Designing a nanobody against an archaeal antitoxin

The target is an antitoxin from unclassified Candidatus Altiarchaeales.

Target sequence: MTTASHYVFMDLEEMIKNGKYSKLHEISEKYSDRYNEDNELQTICDKIINSLATENQQELENIKKDLQQLINTRKMQTGGGSRLWFEDRR

Starting nanobody, numbered sequentially along the chain: QVQLQESGGGSVQPGGSLTLSCAASGYTPSIAVMGWFRQAPGKENEGVAAIRRSTGTTTYADSVKGRFTISRDNAKDTVYLRMNSLKPEDTAIYYCASYGYDPDTKEWKRYWGQGTQVTVSS

The two are predicted to dock like this:
Amino acid sequence: MTTASHYVFMDLEEMIKNGKYSKLHEISEKYSDRYNEDNELQTICDKIINSLATENQQELENIKKDLQQLINTRKMQTGGGSRLWFEDRR
Amino acid sequence: QVQLQESGGGSVQPGGSLTLSCAASGYTPSIAVMGWFRQAPGKENEGVAAIRRSTGTTTYADSVKGRFTISRDNAKDTVYLRMNSLKPEDTAIYYCASYGYDPDTKEWKRYWGQGTQVTVSS
Repeated sequence: MTTASHYVFMDLEEMIKNGKYSKLHEISEKYSDRYNEDNELQTICDKIINSLATENQQELENIKKDLQQLINTRKMQTGGGSRLWFEDRR
Repeated sequence: QVQLQESGGGSVQPGGSLTLSCAASGYTPSIAVMGWFRQAPGKENEGVAAIRRSTGTTTYADSVKGRFTISRDNAKDTVYLRMNSLKPEDTAIYYCASYGYDPDTKEWKRYWGQGTQVTVSS
């Protein structure tokens, strides 16, 4: 079932739109199965959370770009071979 | 509430090593990240290293990469900062910190230890 994996990227996009990167820990807990199976997502998000914790603003801005690129890449992966990314109704 | 107890500070010569420890107690399930800050005389507080509690992912300030290593023991709610190749500019008070989401207040909380002095004399 891919319902949880679809919604993780929706929640990440909403977080980015609102600039609320402090929600990232909550998102990682909510979608822990998808988070734990995607090492690239896990690493980027963990580094954002760490950078918030150490107040390292320069590193945080660099890693935000990495997160946006990952989301774009995952959309291309699903758009190229799966309509579930945009068509999961439940 | 989270309480943090540091240990392991002291004086060393340049090139020396020290290991700091920080044990967390209290409401520790809320902790998402543990890490270290330092404050040298006349300088602003600087984040040094952090470790993600759930995954062990680490991050470091550029000034300490390759010389410092943060690690964890989740069974003891303890983190360690191994500091190698110490330089005079590493002289500072080192503070353990925890960063976590409190579901009752719906706020991120940061708690601090009392600090431990590290002195690197040339």

All structures and outcomes are computed rather than measured, with each effect reflecting how a structure prediction model rates the interface.

What do V33->L, T57->K and T59->L do to the starting binder? V33 in CDR1 rests against target I49, N50 and A53. In CDR2, T57 hydrogen-bonds to target D46 and, through its backbone, to N50, while T59 touches target K47 and hydrogen-bonds to N50.

Result: The variant is predicted to bind far worse, and has no reliable pose. Three larger side chains may crowd the target helix, but their effects cannot be separated.

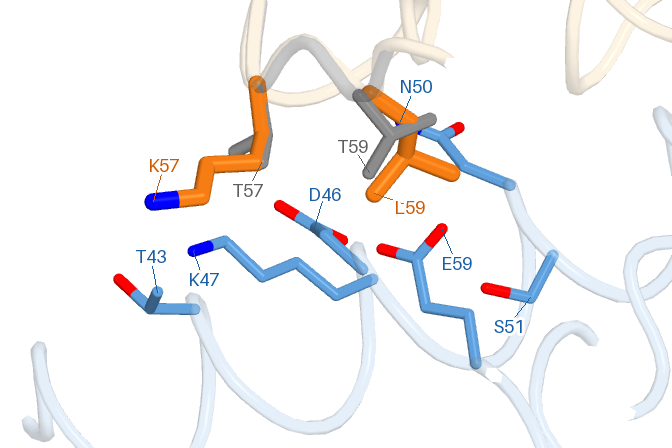
T59->L and T57->K are overlaid on the earlier pose near target D46, K47 and N50, with old side chains gray, new ones orange and target residues blue. The close-ups each come from a single predicted structure, whose polar contacts are dashed; the discussion ignores those that don't recur across predictions.

How does the binder fare with A32->V, V33->Y and Y99->Q? A32 in CDR1 touches target H25, V33 meets target I49, N50 and A53, and Y99 in CDR3 lies against that same alanine.

Result: The predicted effect is strongly negative, and the binder cannot be placed with confidence. Tyrosine may be too large for position 33, or glutamine a poor substitute for the ring at 99.

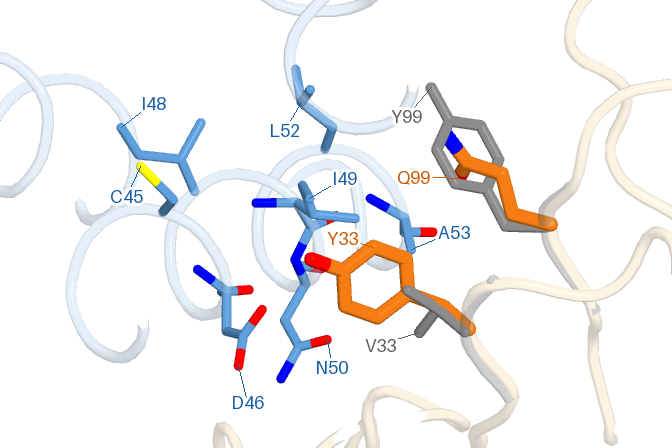
V33->Y and Y99->Q are laid onto the earlier pose beside target I49, N50 and A53.

What follows from T59->S, Y99->E and R110->I? Binder T59 contacts target K47 and N50, and Y99 contacts target A53. R110 in CDR3 hydrogen-bonds to the backbone of target L52 and A53 and forms a salt bridge with E55.

Result: These substitutions are predicted to be highly damaging, leaving the pose uncertain. Removing a positive charge and adding a negative one plausibly suits the area around target E55 poorly.

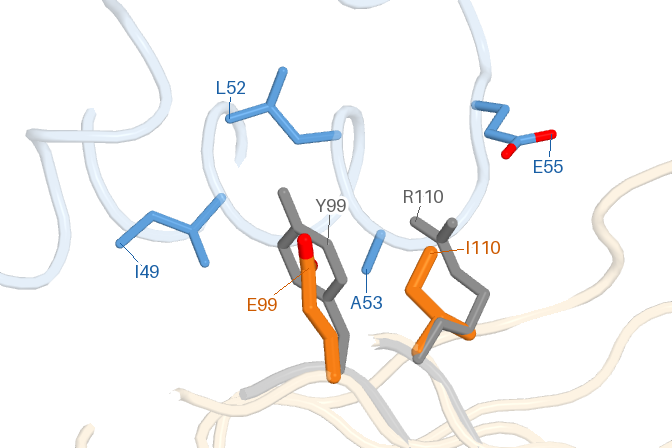
Y99->E and R110->I appear on the earlier pose with target L52, A53 and E55.

What if the binder takes A50->S, T55->Y and Y99->K? In CDR2, A50 sits against target N50, while T55 touches target Q42 and hydrogen-bonds to D46. Y99 rests on target A53.

Result: The combination is predicted to weaken binding greatly. No dependable pose emerges, so contacts cannot show which substitution is responsible.

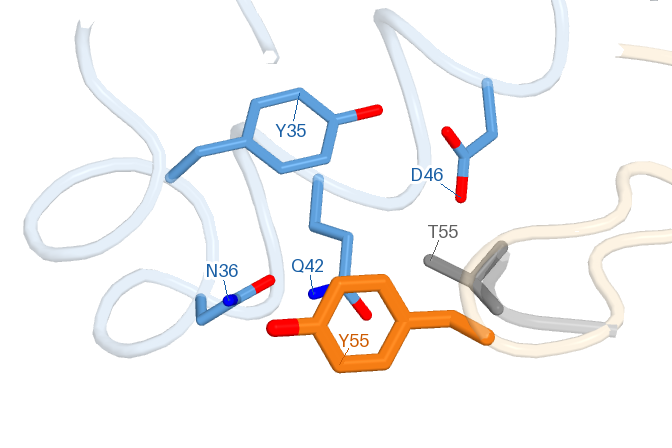
T55->Y is overlaid on the earlier pose near target Y35, Q42 and D46.

What does R110->S do alone? The binder's arginine pairs with target E55 and hydrogen-bonds to the backbone of L52 and A53.

Result: It is predicted to be severely deleterious, with no settled pose. Serine is short and uncharged, so it probably cannot replace either the salt bridge or the bonds at the end of the target helix.

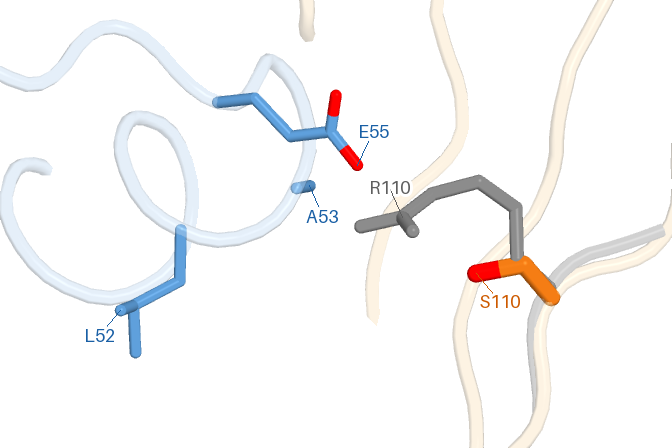
R110->S is shown on the earlier pose beside target L52, A53 and E55.

How does R52->L in CDR2 affect the binder? R52 hydrogen-bonds to target H25 and S28, leans on I49 and forms a salt bridge with D46.

Result: The variant is predicted to bind much worse, and its placement is unclear. One possible reason is that leucine sets a branched, nonpolar group beside the charged target D46.

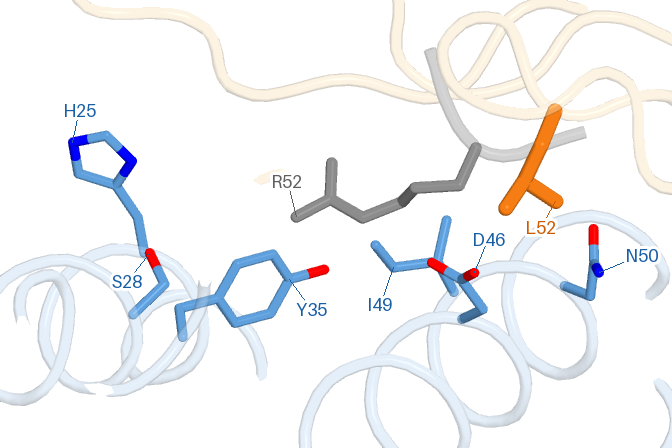
R52->L is shown with target H25, S28, D46 and I49.

And T59->Q by itself? Binder T59 lies against target K47 and N50, hydrogen-bonding to the latter.

Result: The predicted effect is large and negative, and no trustworthy pose is found. Glutamine can also form hydrogen bonds, which suggests that threonine's compact, branched shape matters more than polarity alone.

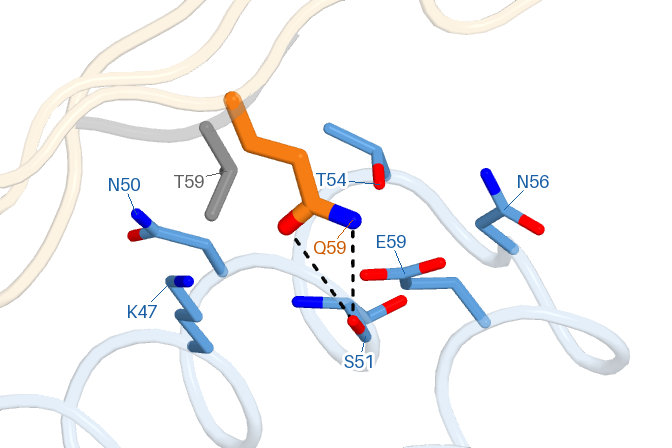
T59->Q is shown among target K47, N50 and S51.

What happens with T55->K, T57->H and T59->N? These CDR2 threonines line the target helix: the first meets target Q42 and D46, the second D46 and N50, and the third K47 and N50.

Result: The variant is predicted to bind worse. K55 hydrogen-bonds to target Q42, H57 to target T43 and D46, and N59 to target N50, E59 and the K47 backbone. However, position 55 loses its bond to target D46, and binder R52 loses those to target H25 and S28. The new bonds apparently do not make up for the disturbed fit.

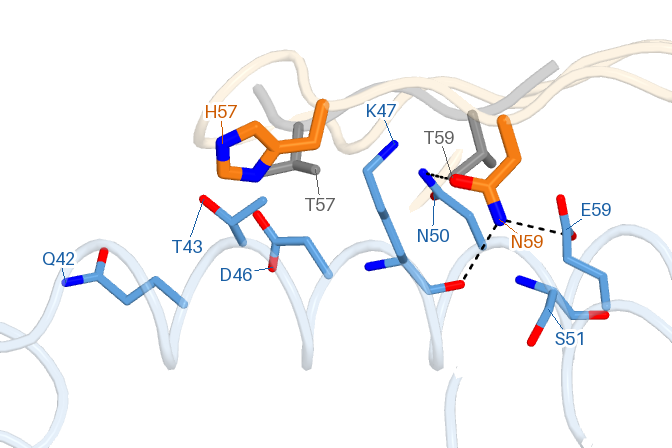
T59->N and T57->H are shown with target T43, D46, K47, N50 and E59.

What comes of T57->A, Y99->R and Y101->G? Binder T57 bonds to target D46 and N50, Y99 touches target A53, and Y101 in CDR3 only grazes target H25.

Result: The set is predicted to be very damaging, and the pose is unresolved. Losing a hydroxyl beside target D46 could contribute, as could losing two aromatic rings.

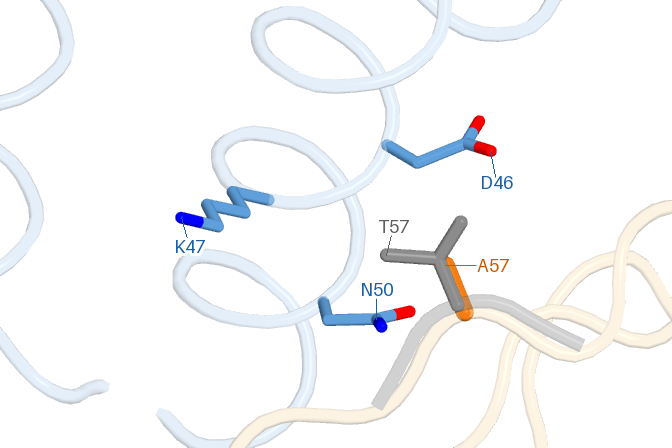
T57->A is shown beside target D46, K47 and N50.

How do A32->G, T59->D and Y99->Q play out? Binder A32 meets target H25, T59 meets target K47 and N50, and Y99 meets target A53.

Result: They are predicted to weaken binding sharply, with no reliable pose to explain why. Any attraction between the new aspartate and target K47 seems insufficient to offset the other changes.

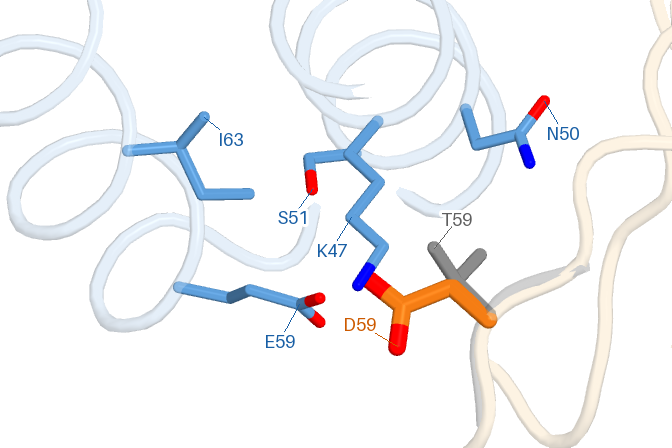
T59->D is laid onto the earlier pose near target K47, N50 and E59.

What is the effect of R52->K, T58->V and Y101->W? Binder R52 engages target H25, S28, D46 and I49. T58 in CDR2 brushes target K47 and N50, and Y101 scarcely reaches target H25.

Result: The variant is predicted to be neutral, so the starting design remains the running best. K52 keeps the salt bridge to target D46 without bonding to H25 or S28, V58 stays marginal, and W101 settles against target H25 and E26. The lost bonds may be dispensable, or the new packing may compensate.

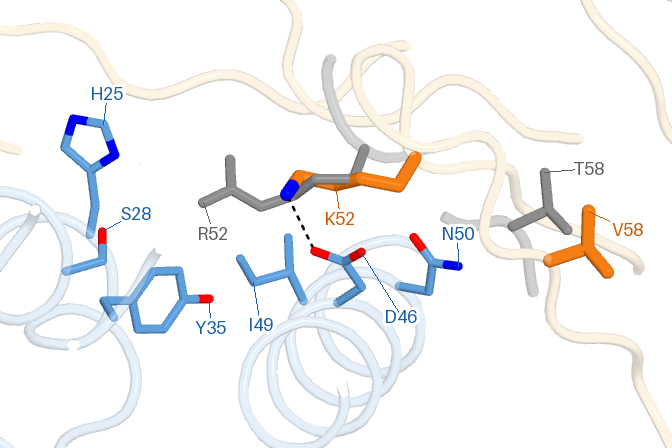
R52->K and T58->V are shown with target H25, S28, D46 and N50.

What about R52->Y, T59->K and R110->H? The binder's R52 and R110 form salt bridges with target D46 and E55 respectively, and T59 sits against target K47 and N50.

Result: The predicted effect is heavily negative, and the binder finds no definite position. Histidine is shorter than arginine and mostly uncharged, and lysine may repel target K47, though neither cause is isolated.

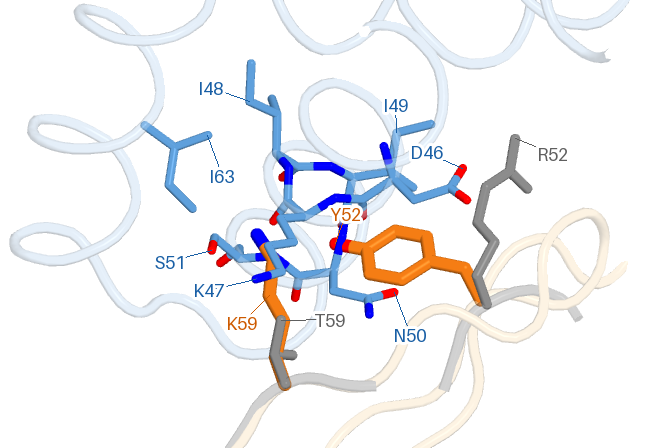
R52->Y and T59->K are overlaid on the earlier pose near target D46, K47 and N50.

Where do A32->G, I51->V and T59->A lead? Binder A32 touches target H25, I51 in CDR2 skims target N50, and T59 contacts target K47 and N50.

Result: This variant is predicted to bind far worse and lacks a credible pose. All three side chains shrink, so lost packing is a plausible cause.

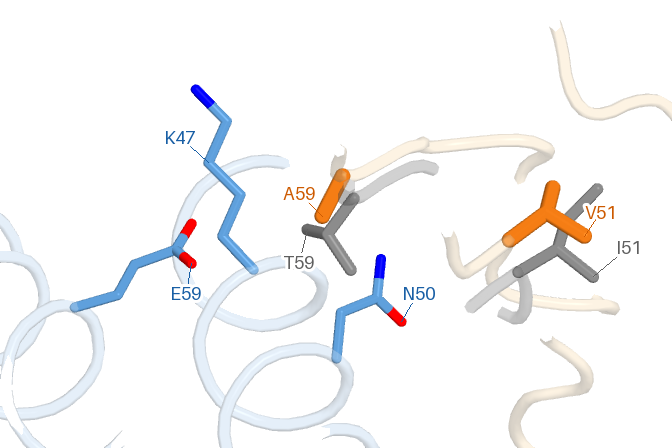
T59->A and I51->V are shown with target K47, N50 and E59.

How does the binder respond to I51->Y, R52->N and Y99->I? I51 grazes target N50, R52 bonds to target H25, S28 and D46, and Y99 rests on target A53.

Result: The substitutions are predicted to be strongly deleterious. With the pose in doubt, contacts offer no explanation.

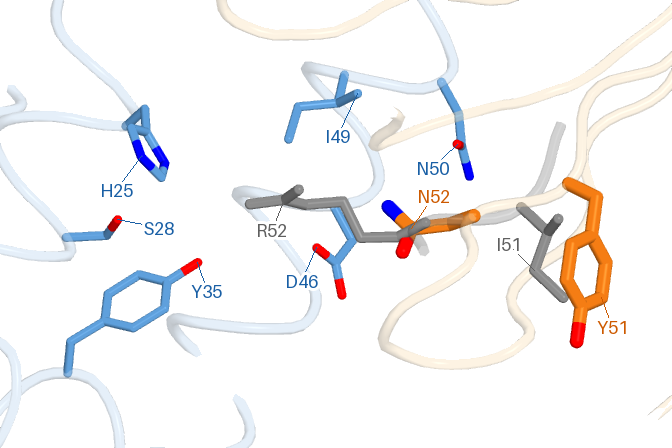
R52->N and I51->Y are shown near target H25, D46 and N50.

What do A32->V, R52->S and T55->S bring? Binder A32 touches target H25, R52 bonds to target H25, S28 and D46, and T55 touches target Q42 and hydrogen-bonds to D46.

Result: The variant is predicted to bind better and becomes the running best. V32 lightly meets target I49, S52 sits against target D46, and S55 keeps the hydrogen bond to that aspartate. Binder T57 gains contact with target K47. The salt bridge is thus dispensable in this combination, perhaps because small polar residues let CDR2 settle closer, but no single substitution can take the credit.

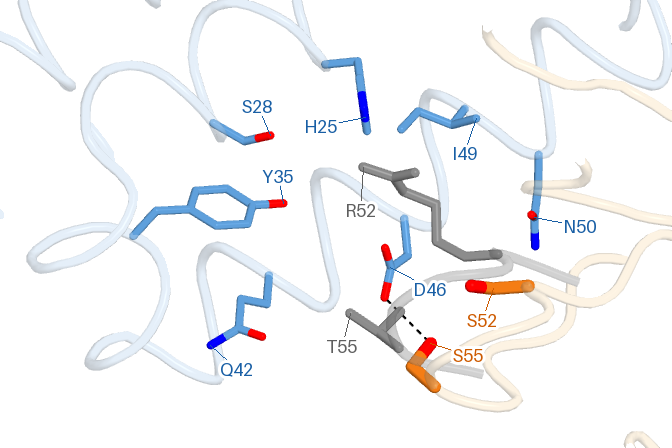
R52->S and T55->S are shown with target H25, Q42, D46 and I49.

What happens when the running best takes S54->N, S55->T and W108->Y? S54 in CDR2 has no consistent target contact, and S55 hydrogen-bonds to target D46. W108 in CDR3 lies against target S22, H25 and I49 and bonds to the S22 backbone.

Result: Together they are predicted to be beneficial, and all are carried forward. N54 hydrogen-bonds to target Q42. The restored T55 touches target Q42 and bonds to D46 through both side chain and backbone, and binder S52 gains a bond to that aspartate too. Y108 retains only the packing against target S22, so the richer CDR2 network may explain the gain.

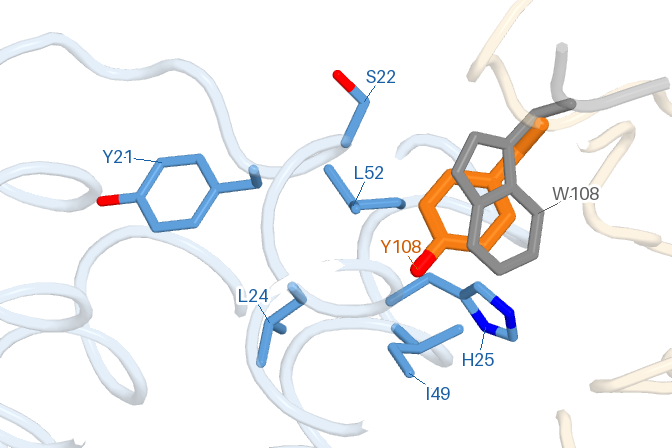
W108->Y is shown among target Y21, S22, H25 and I49.

What does V33->A do on its own? The binder's valine presses against target I49, N50 and A53.

Result: It is predicted to strengthen binding and joins the running best. A33 hardly reaches those residues, but binder V32 now rests on target I49, the K106 backbone bonds to target S22, and Y108 bonds to the backbone of target H25. Binder T59 loses its hydrogen bond to target N50, and Y99 its contact with target I49. The smaller side chain probably lets the surrounding loops seat better.

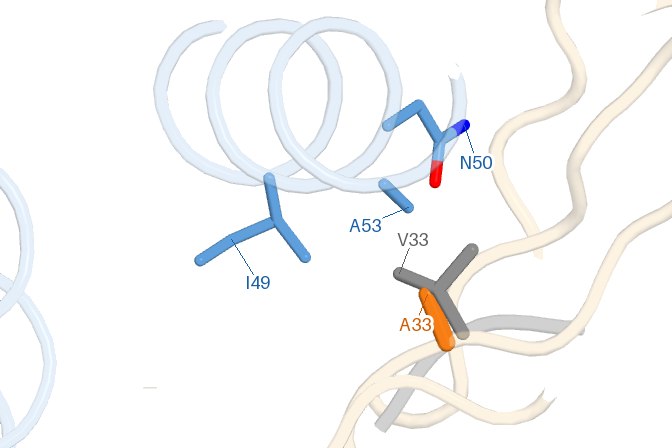
V33->A is shown facing target I49, N50 and A53.

What does I51->Q change? Binder I51 makes only a glancing contact with target N50.

Result: It is predicted to be tolerated, with no clear gain, and the running best keeps isoleucine. Q51 is just as peripheral, which likely explains the lack of effect.

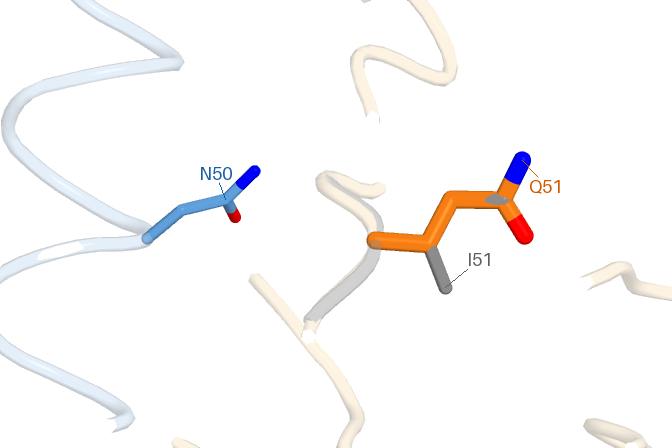
I51->Q is shown beside target N50.

The best design overall carries A32->V, V33->A, R52->S, S54->N and W108->Y. It is predicted to bind far better than the start, with a confidently modelled interface.

Final sequence: QVQLQESGGGSVQPGGSLTLSCAASGYTPSIVAMGWFRQAPGKENEGVAAISRNTGTTTYADSVKGRFTISRDNAKDTVYLRMNSLKPEDTAIYYCASYGYDPDTKEYKRYWGQGTQVTVSS

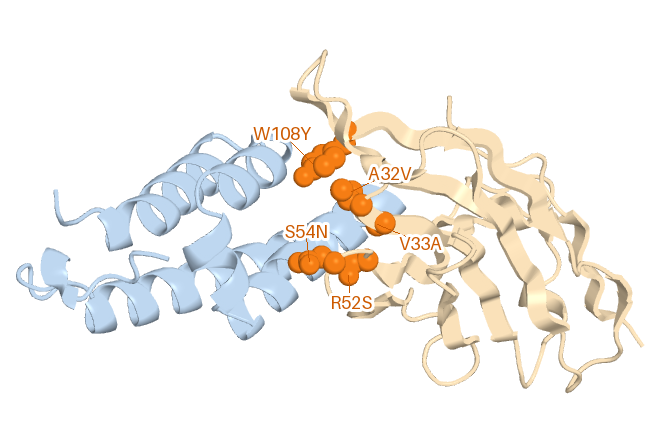
The whole final complex is shown with the target pale blue, the binder pale orange and the side chains that differ from the start as orange spheres.

Against this target, the predictions favor compact polar side chains in CDR2: S52 and T55 bonding to target D46, N54 bonding to target Q42, and T57 and T59 lying along target K47 and N50. They favor a small residue at binder position 33, with neighboring V32 against target I49. At the end of that helix they favor arginine at binder position 110, which reaches both target E55 and the backbone of L52 and A53. Aromatic residues complete the modelled interface, though none is tested alone: framework F37 and CDR3 Y99 around target A53, and Y101 and Y108 around target H25.

The clearest substitutions to avoid are R110->S, R52->L and T59->Q, each predicted to be very damaging by itself. Bulk at binder position 33 and replacements for T57 or Y99 also look unfavorable, although that evidence comes only from combined substitutions.